The target, cold shock-like protein CspA from Bordetella parapertussis: METGVVKWFNAEKGYGFITPEAGGKDLFAHFSEIQANGFKSLEENQRVSFVTAMGPKGPQATKIQIL

The starting binder, a 126-residue nanobody: QVQLVESGGGLVQAGGSLRLSCAASGRTDSILAMGWYRQAPGKQRELVAAIFYNDSTRYGDFVKGRFTISRGNAKNTVYLQMNSLSVEDTAVYYCAADDWDVVYRSSSPSSGFDYWGQGTQVTVSS

Structure prediction before any mutation:
Amino acid sequence: METGVVKWFNAEKGYGFITPEAGGKDLFAHFSEIQANGFKSLEENQRVSFVTAMGPKGPQATKIQIL
Amino acid sequence: QVQLVESGGGLVQAGGSLRLSCAASGRTDSILAMGWYRQAPGKQRELVAAIFYNDSTRYGDFVKGRFTISRGNAKNTVYLQMNSLSVEDTAVYYCAADDWDVVYRSSSPSSGFDYWGQGTQVTVSS
Repeated sequence: METGVVKWFNAEKGYGFITPEAGGKDLFAHFSEIQANGFKSLEENQRVSFVTAMGPKGPQATKIQIL
Repeated sequence: QVQLVESGGGLVQAGGSLRLSCAASGRTDSILAMGWYRQAPGKQRELVAAIFYNDSTRYGDFVKGRFTISRGNAKNTVYLQMNSLSVEDTAVYYCAADDWDVVYRSSSPSSGFDYWGQGTQVTVSS
């Protein structure tokens, strides 16, 4: 379980990037990985927890929870 | 370098159905998402539907279960099945796509999709 801050998220397109607090490259974040009821979205500067997993083009954030 | 070609638009009576198709060509292995936007005269473009690399989907609020986006057998083709059409659905419908490589190189939010088709007119008569 890692933590980070939402760098940006486009609610219409349903994806964005998270900056890990531990450092490293920003991680792709897709709405389908957000652990929320209803419309799944994030906002800039929200603090989140997540699990890093390999996606089609590299590491991405999964199991994303807003803290 | 992705090209998008729409087809299937036309004239339909209210309550009717249409199926739009979009075929992608070029470097299609880098497509993150494909979808449909529409624009009626005097209005801004709005998201109708999108289907993503993992087959998840997203719809505009106005769709209300009437439209379904799906991927074809060729994987580079998406369809928009539009049912229960009303006059308010009259617009030019655009296929659009985002590219993984462009998205990963961006340091800020994109204001639109990376690639767009020419648009296909859908006209719903009462």

The site centers on the target's strands, which display the aromatic Trp8, Tyr15, Phe17, Phe28 and His30. Around them lie its helical Phe31 and Ser32 and loops bearing Lys13 and Lys57. The nanobody meets this surface mainly through its CDR2 and CDR3 loops. Numbering is sequential along each chain, not by an antibody scheme.

All structures and binding outcomes here are computed predictions, not measurements. Each variant mutates the parent sequence, meaning the best binder so far.

Once Arg58 to Leu, Tyr104 to Trp and Ser107 to Asn are introduced, the nanobody is predicted to become a weaker binder. Arg58 hydrogen-bonds to the target backbone at Ala11 and Lys40 and lies against target Phe31 and Phe39; leucine keeps only Phe31. Trp104 loses tyrosine's contact with target Lys57, and position 107 remains marginal. The lost arginine bonds are a plausible cost, but no mutation is isolated. The parent stays.

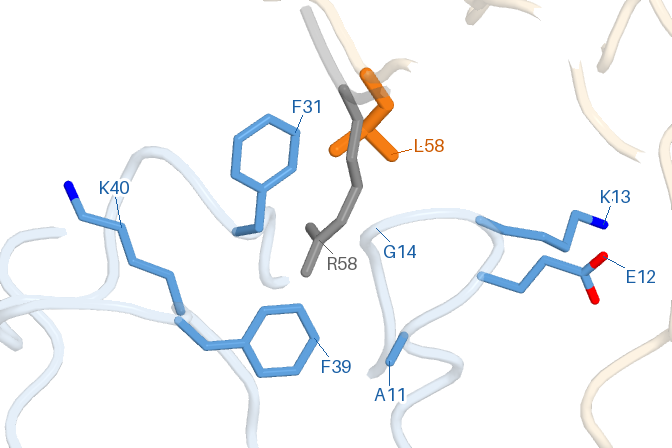
Arg58 to Leu near target Ala11, Phe31, Phe39 and Lys40, with the old side chain gray, the new one orange and target residues blue. Each close-up shows one of several predicted models, with close polar atoms joined by dashes; the text follows the consensus of the predictions, so the two can differ.

For Ser108 to Thr, the predicted standing against the parent sequence is a tie. Either side chain only grazes target Trp8, so the added methyl group seems to have little to rest on. Serine is retained.

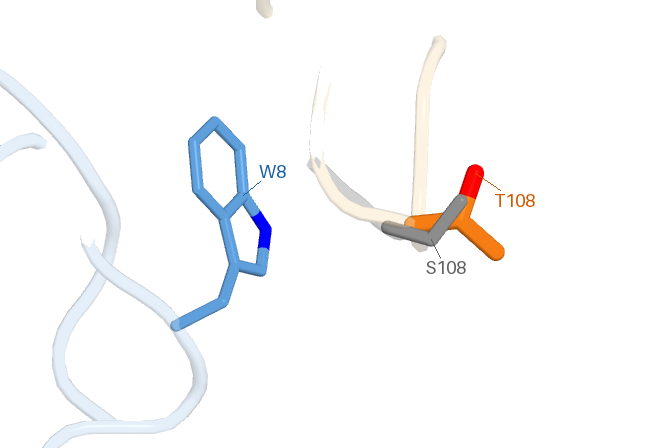
Ser108 to Thr beside target Trp8.

Benchmarked against the parent sequence, the variant with Phe52 to Tyr, Tyr104 to Trp and Ser108 to Thr ranks about equally for predicted binding. Tyr52 keeps phenylalanine's packing on target Lys13, His30 and Phe31, adding contact with Tyr15 and a hydrogen bond to the Lys13 backbone. Trp104 again misses target Lys57, and Thr108 stays peripheral. Small gains and losses may cancel, and nothing is carried forward.

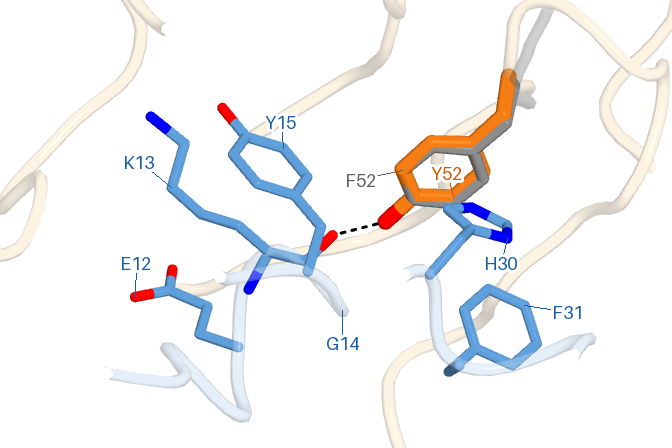
Phe52 to Tyr among target Lys13, Tyr15, His30 and Phe31.

With Phe52 to His alone, predicted affinity rises above that of the parent sequence. Histidine still lies against target His30 and Phe31, trades packing on Lys13 for Tyr15, and hydrogen-bonds to both the Lys13 backbone and His30. Its flat ring has nitrogens that can donate and accept hydrogen bonds, which likely suits this partly polar spot better than a hydrocarbon ring. This variant becomes the parent.

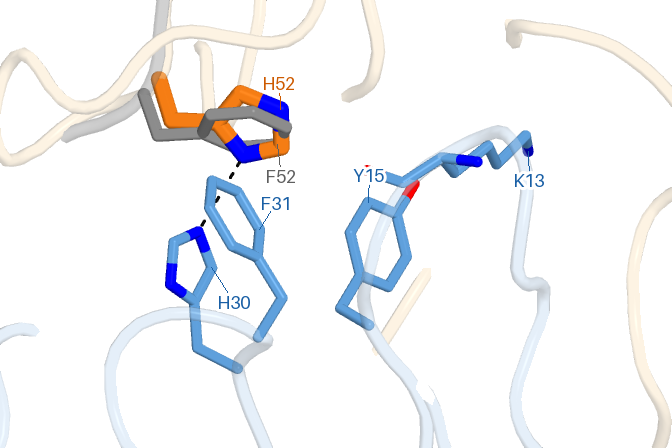
Phe52 to His with target Lys13, Tyr15, His30 and Phe31.

Incorporating Tyr53 to Thr, Ser56 to Phe and Ser108 to Tyr is expected to reduce affinity sharply. Tyr53 rests on target Phe28, His30 and Pro56, whereas the short threonine finds no lasting partner. Phe56 spreads from target Phe31 onto His30 and Ser32, but binder Asn54 loses its bond to that serine, and Tyr108 makes no stable contact. The new ring at 56 apparently cannot make up for these losses, and the variant is dropped.

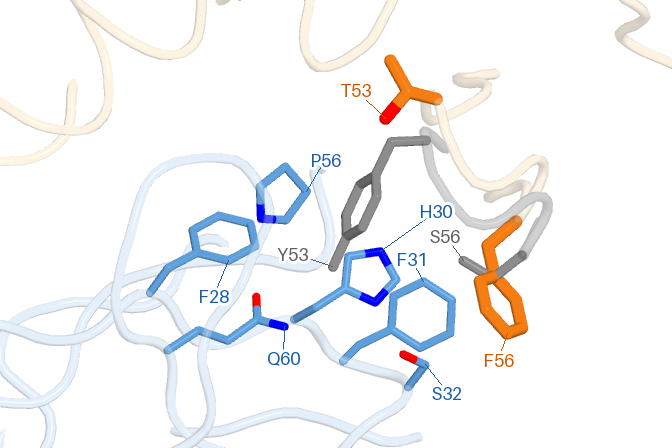
Ser56 to Phe and Tyr53 to Thr near target Phe28, His30, Phe31, Ser32 and Pro56.

As I read the prediction, combining His52 to Met, Asn54 to Arg and Pro109 to Tyr is a large loss for binding. Methionine touches only target Lys13, giving up histidine's hydrogen bonds and ring contacts. Tyr109 merely brushes target Trp8, where proline sits snugly. Arg54 keeps the bond to target Ser32 and adds a salt bridge to Glu33, yet that attractive contact does not rescue the set. The parent is unchanged.

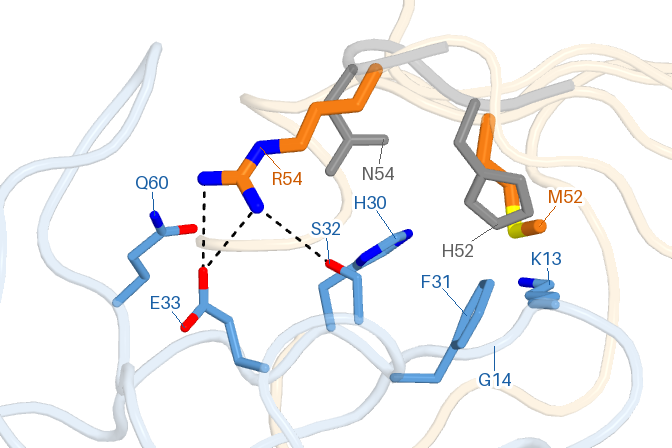
His52 to Met and Asn54 to Arg near target Lys13, His30, Phe31, Ser32 and Glu33.

Once Tyr53 to Leu, Ser56 to Leu and Trp100 to Gln are introduced, the modelled binder becomes far weaker. Trp100 covers target Phe28, Pro56 and Lys57, and glutamine holds none of them. The whole nanobody shifts: Leu53 now meets target Lys57, Leu56 moves from target Phe31 to Phe28 and His30, and binder His52 loses its hold on that histidine. The rings at 53 and 100 may together fix the orientation, and both are retained.

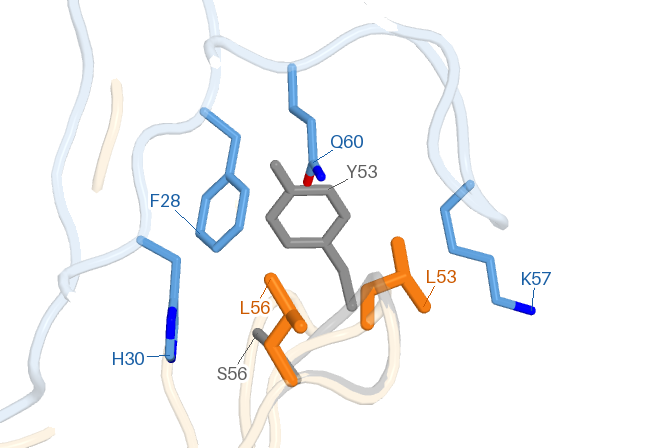
Tyr53 to Leu and Ser56 to Leu near target Phe28, His30 and Lys57, with the old binder laid onto the new pose.

For Ser110 to Tyr, predicted binding stands about level with the parent sequence. Position 110 loses its backbone hydrogen bond to target Asn10, while neighboring binder Ser111 gains one to target Lys13. The loop seems to exchange one bond for another without using the ring. Ser110 stays.

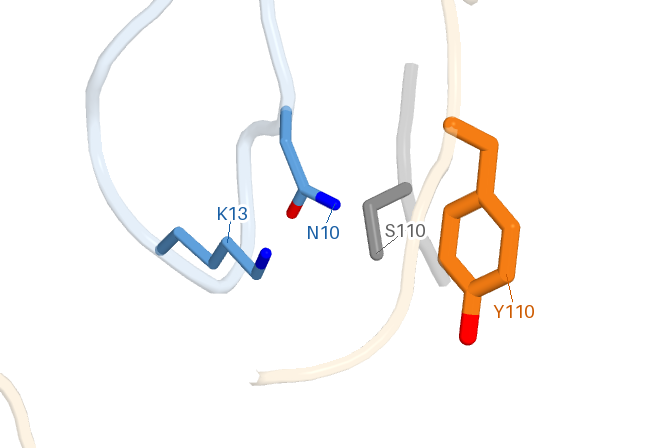
Ser110 to Tyr beside target Asn10 and Lys13.

Benchmarked against the parent sequence, the variant with Asn54 to Asp, Tyr104 to Trp and Ser107 to Asn ranks higher for predicted binding. Asp54 preserves the bond to target Ser32. The broader Trp104 keeps target Phe17, Phe28 and Lys57 and reaches Gly58 and Pro59. Where serine hardly meets the target, Asn107 packs against its Lys7 and Phe17 and hydrogen-bonds to Trp8 and Asp26, a role suited to an amide.

The same mutations at 104 and 107 make none of these extra contacts in the earlier variant with Phe52, Asn54 and Leu58, so their value seems to depend on context. All three mutations enter the parent.

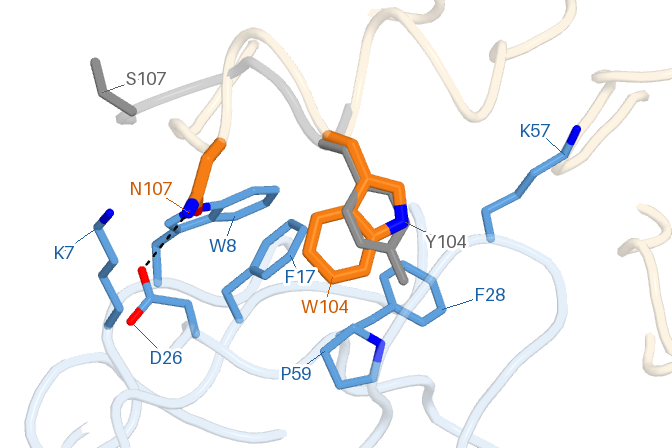
Tyr104 to Trp and Ser107 to Asn among target Lys7, Trp8, Phe17, Asp26, Phe28, Lys57 and Pro59.

The Thr57 to Phe variant's computed affinity stays about level with the parent sequence. Both residues only skim target Phe31, suggesting that this position is poorly placed to use extra bulk. Threonine remains.

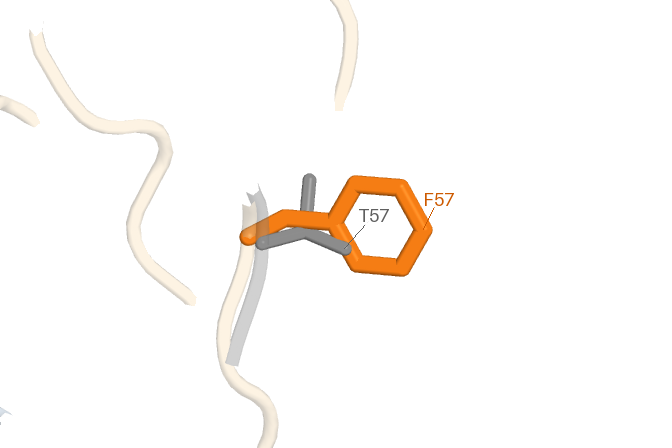
Thr57 to Phe, with no target residue close enough to be drawn.

Incorporating Asp29 to Ser, Asp55 to Gly and Arg58 to Leu probably reduces predicted affinity. Positions 29 and 55 have little or no target contact before or after. Arg58 here bonds to the target backbone at Ala11, Glu12 and Lys40 and lies against Gly14, Phe31 and Phe39, whereas leucine offers only packing on target Lys13 and Phe31. That is the most visible cost, and the parent is kept.

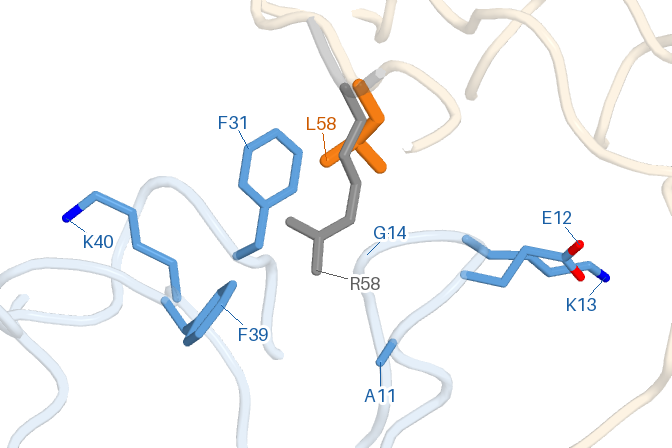
Arg58 to Leu near target Ala11, Glu12, Lys13, Phe31, Phe39 and Lys40.

The way I see it, His52 to Ile is a predicted loss for binding. Isoleucine fits against target Tyr15, His30 and Phe31, but its side chain cannot form histidine's hydrogen bonds. Binder Tyr53 also loses target His30 and its bond to Gln60. With phenylalanine and isoleucine each trailing histidine in a single swap, packing alone appears to be second best here. His52 stays.

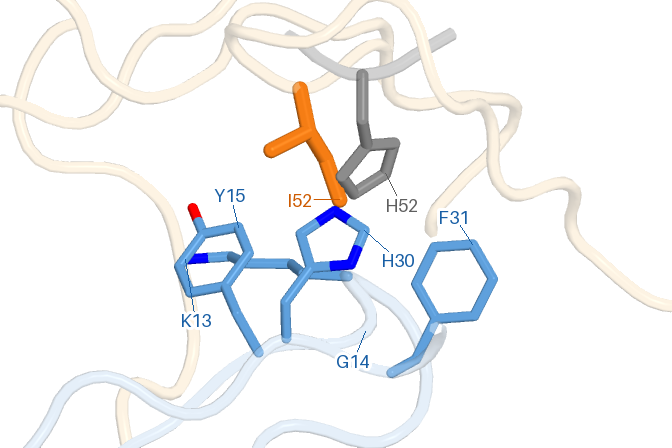
His52 to Ile among target Lys13, Tyr15, His30 and Phe31.

Once Tyr53 to His, Val103 to Met and Trp104 to Met are introduced, the nanobody is predicted to bind far more weakly. His53 only grazes target His30 and Pro56, losing tyrosine's contact with Phe28 and bond to Gln60. Met104 keeps target Phe17 and Phe28 but releases Lys57 through Pro59, while Met103 adds target Trp8 to valine's contacts. Shrinking two large aromatics likely outweighs that addition, and the set is discarded.

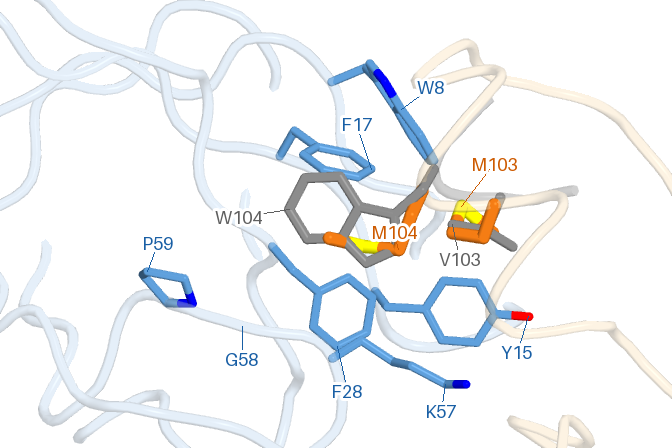
Trp104 to Met and Val103 to Met near target Trp8, Tyr15, Phe17, Phe28, Lys57 and Pro59.

For Leu32 to Ile, Arg58 to Ile and Asp98 to Phe, the predicted standing is far below the parent sequence. Ile32 keeps leucine's contacts with target Tyr15 and Phe28, but Ile58 retains only target Phe31. Phe98 still touches target Lys13, without aspartate's salt bridge to it or hydrogen bond to Tyr15. Removing polar partners at two positions plausibly explains the drop, though their shares cannot be separated. The parent stands.

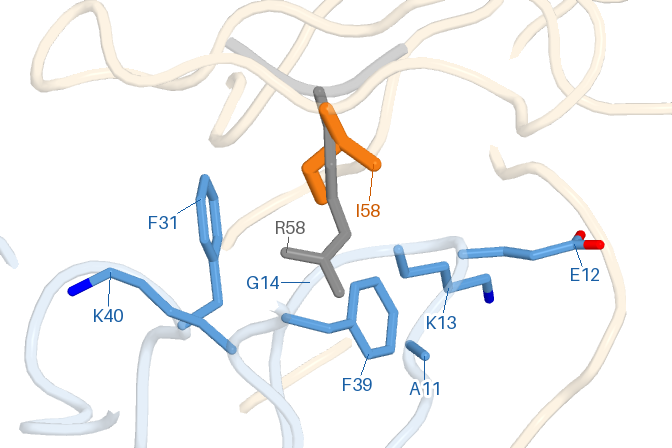
Arg58 to Ile near target Ala11, Glu12, Phe31, Phe39 and Lys40.

Benchmarked against the parent sequence, the variant with Asp29 to Ser, Arg58 to Leu and Ser106 to Asp ranks slightly higher for predicted binding. The contacts do not explain this. Leu58 again exchanges arginine's network for packing on target Lys13 and Phe31, position 29 still only brushes target Lys57, and neither residue at 106 has a stable partner. Asp106 might attract target lysines from a distance, but that is conjecture. All three mutations are carried forward.

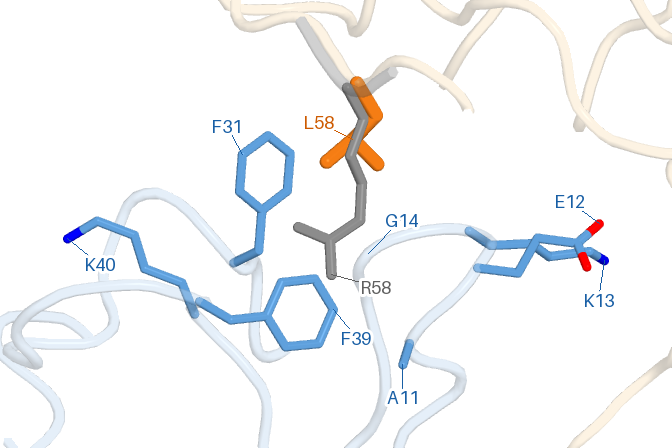
Arg58 to Leu with target Ala11, Glu12, Lys13, Phe31, Phe39 and Lys40.

The Asp55 to Gly variant's predicted affinity stays roughly level with the parent sequence, which is retained. Neither residue engages the target. This hints that Asp106, more than position 55, separates the two variants sharing Ser29 and Leu58.

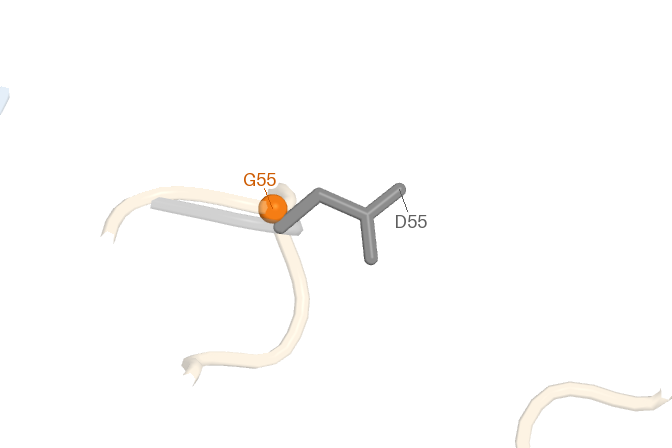
Asp55 to Gly, with no target residue near enough to be drawn.

The best design overall carries Asp29 to Ser, Phe52 to His, Asn54 to Asp, Arg58 to Leu, Tyr104 to Trp, Ser106 to Asp and Ser107 to Asn. It ranks far above the start for predicted binding, and its interface is modelled with confidence.

Its sequence: QVQLVESGGGLVQAGGSLRLSCAASGRTSSILAMGWYRQAPGKQRELVAAIHYDDSTLYGDFVKGRFTISRGNAKNTVYLQMNSLSVEDTAVYYCAADDWDVVWRDNSPSSGFDYWGQGTQVTVSS

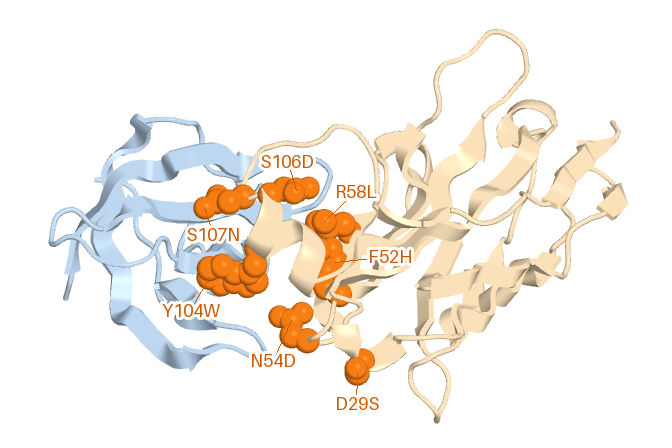
The final complex, with the target pale blue, the binder pale orange and side chains that differ from the start as orange spheres.

Against this target, the predictions favor large aromatics over the exposed strands, with well-placed polar groups around them. The clearest preference is histidine at binder position 52, combining ring packing with hydrogen bonds to target His30 and the Lys13 backbone. Grouped mutations support Tyr53, Trp100 and Trp104 around target Phe28 and the Lys57 loop. They also support Asn107 reaching target Trp8 and Asp26, and Asp98 pairing with target Lys13 and Tyr15.

The predictions disfavor shrinking those aromatics or putting purely hydrophobic side chains at binder position 52 and, less certainly, 98. Position 58 calls for care, since losing arginine accompanies a gain only in the variant that also has Asp106. Single mutations at 55, 57, 108 and 110 leave predicted binding about the same, so extra bulk at the rim appears to offer little.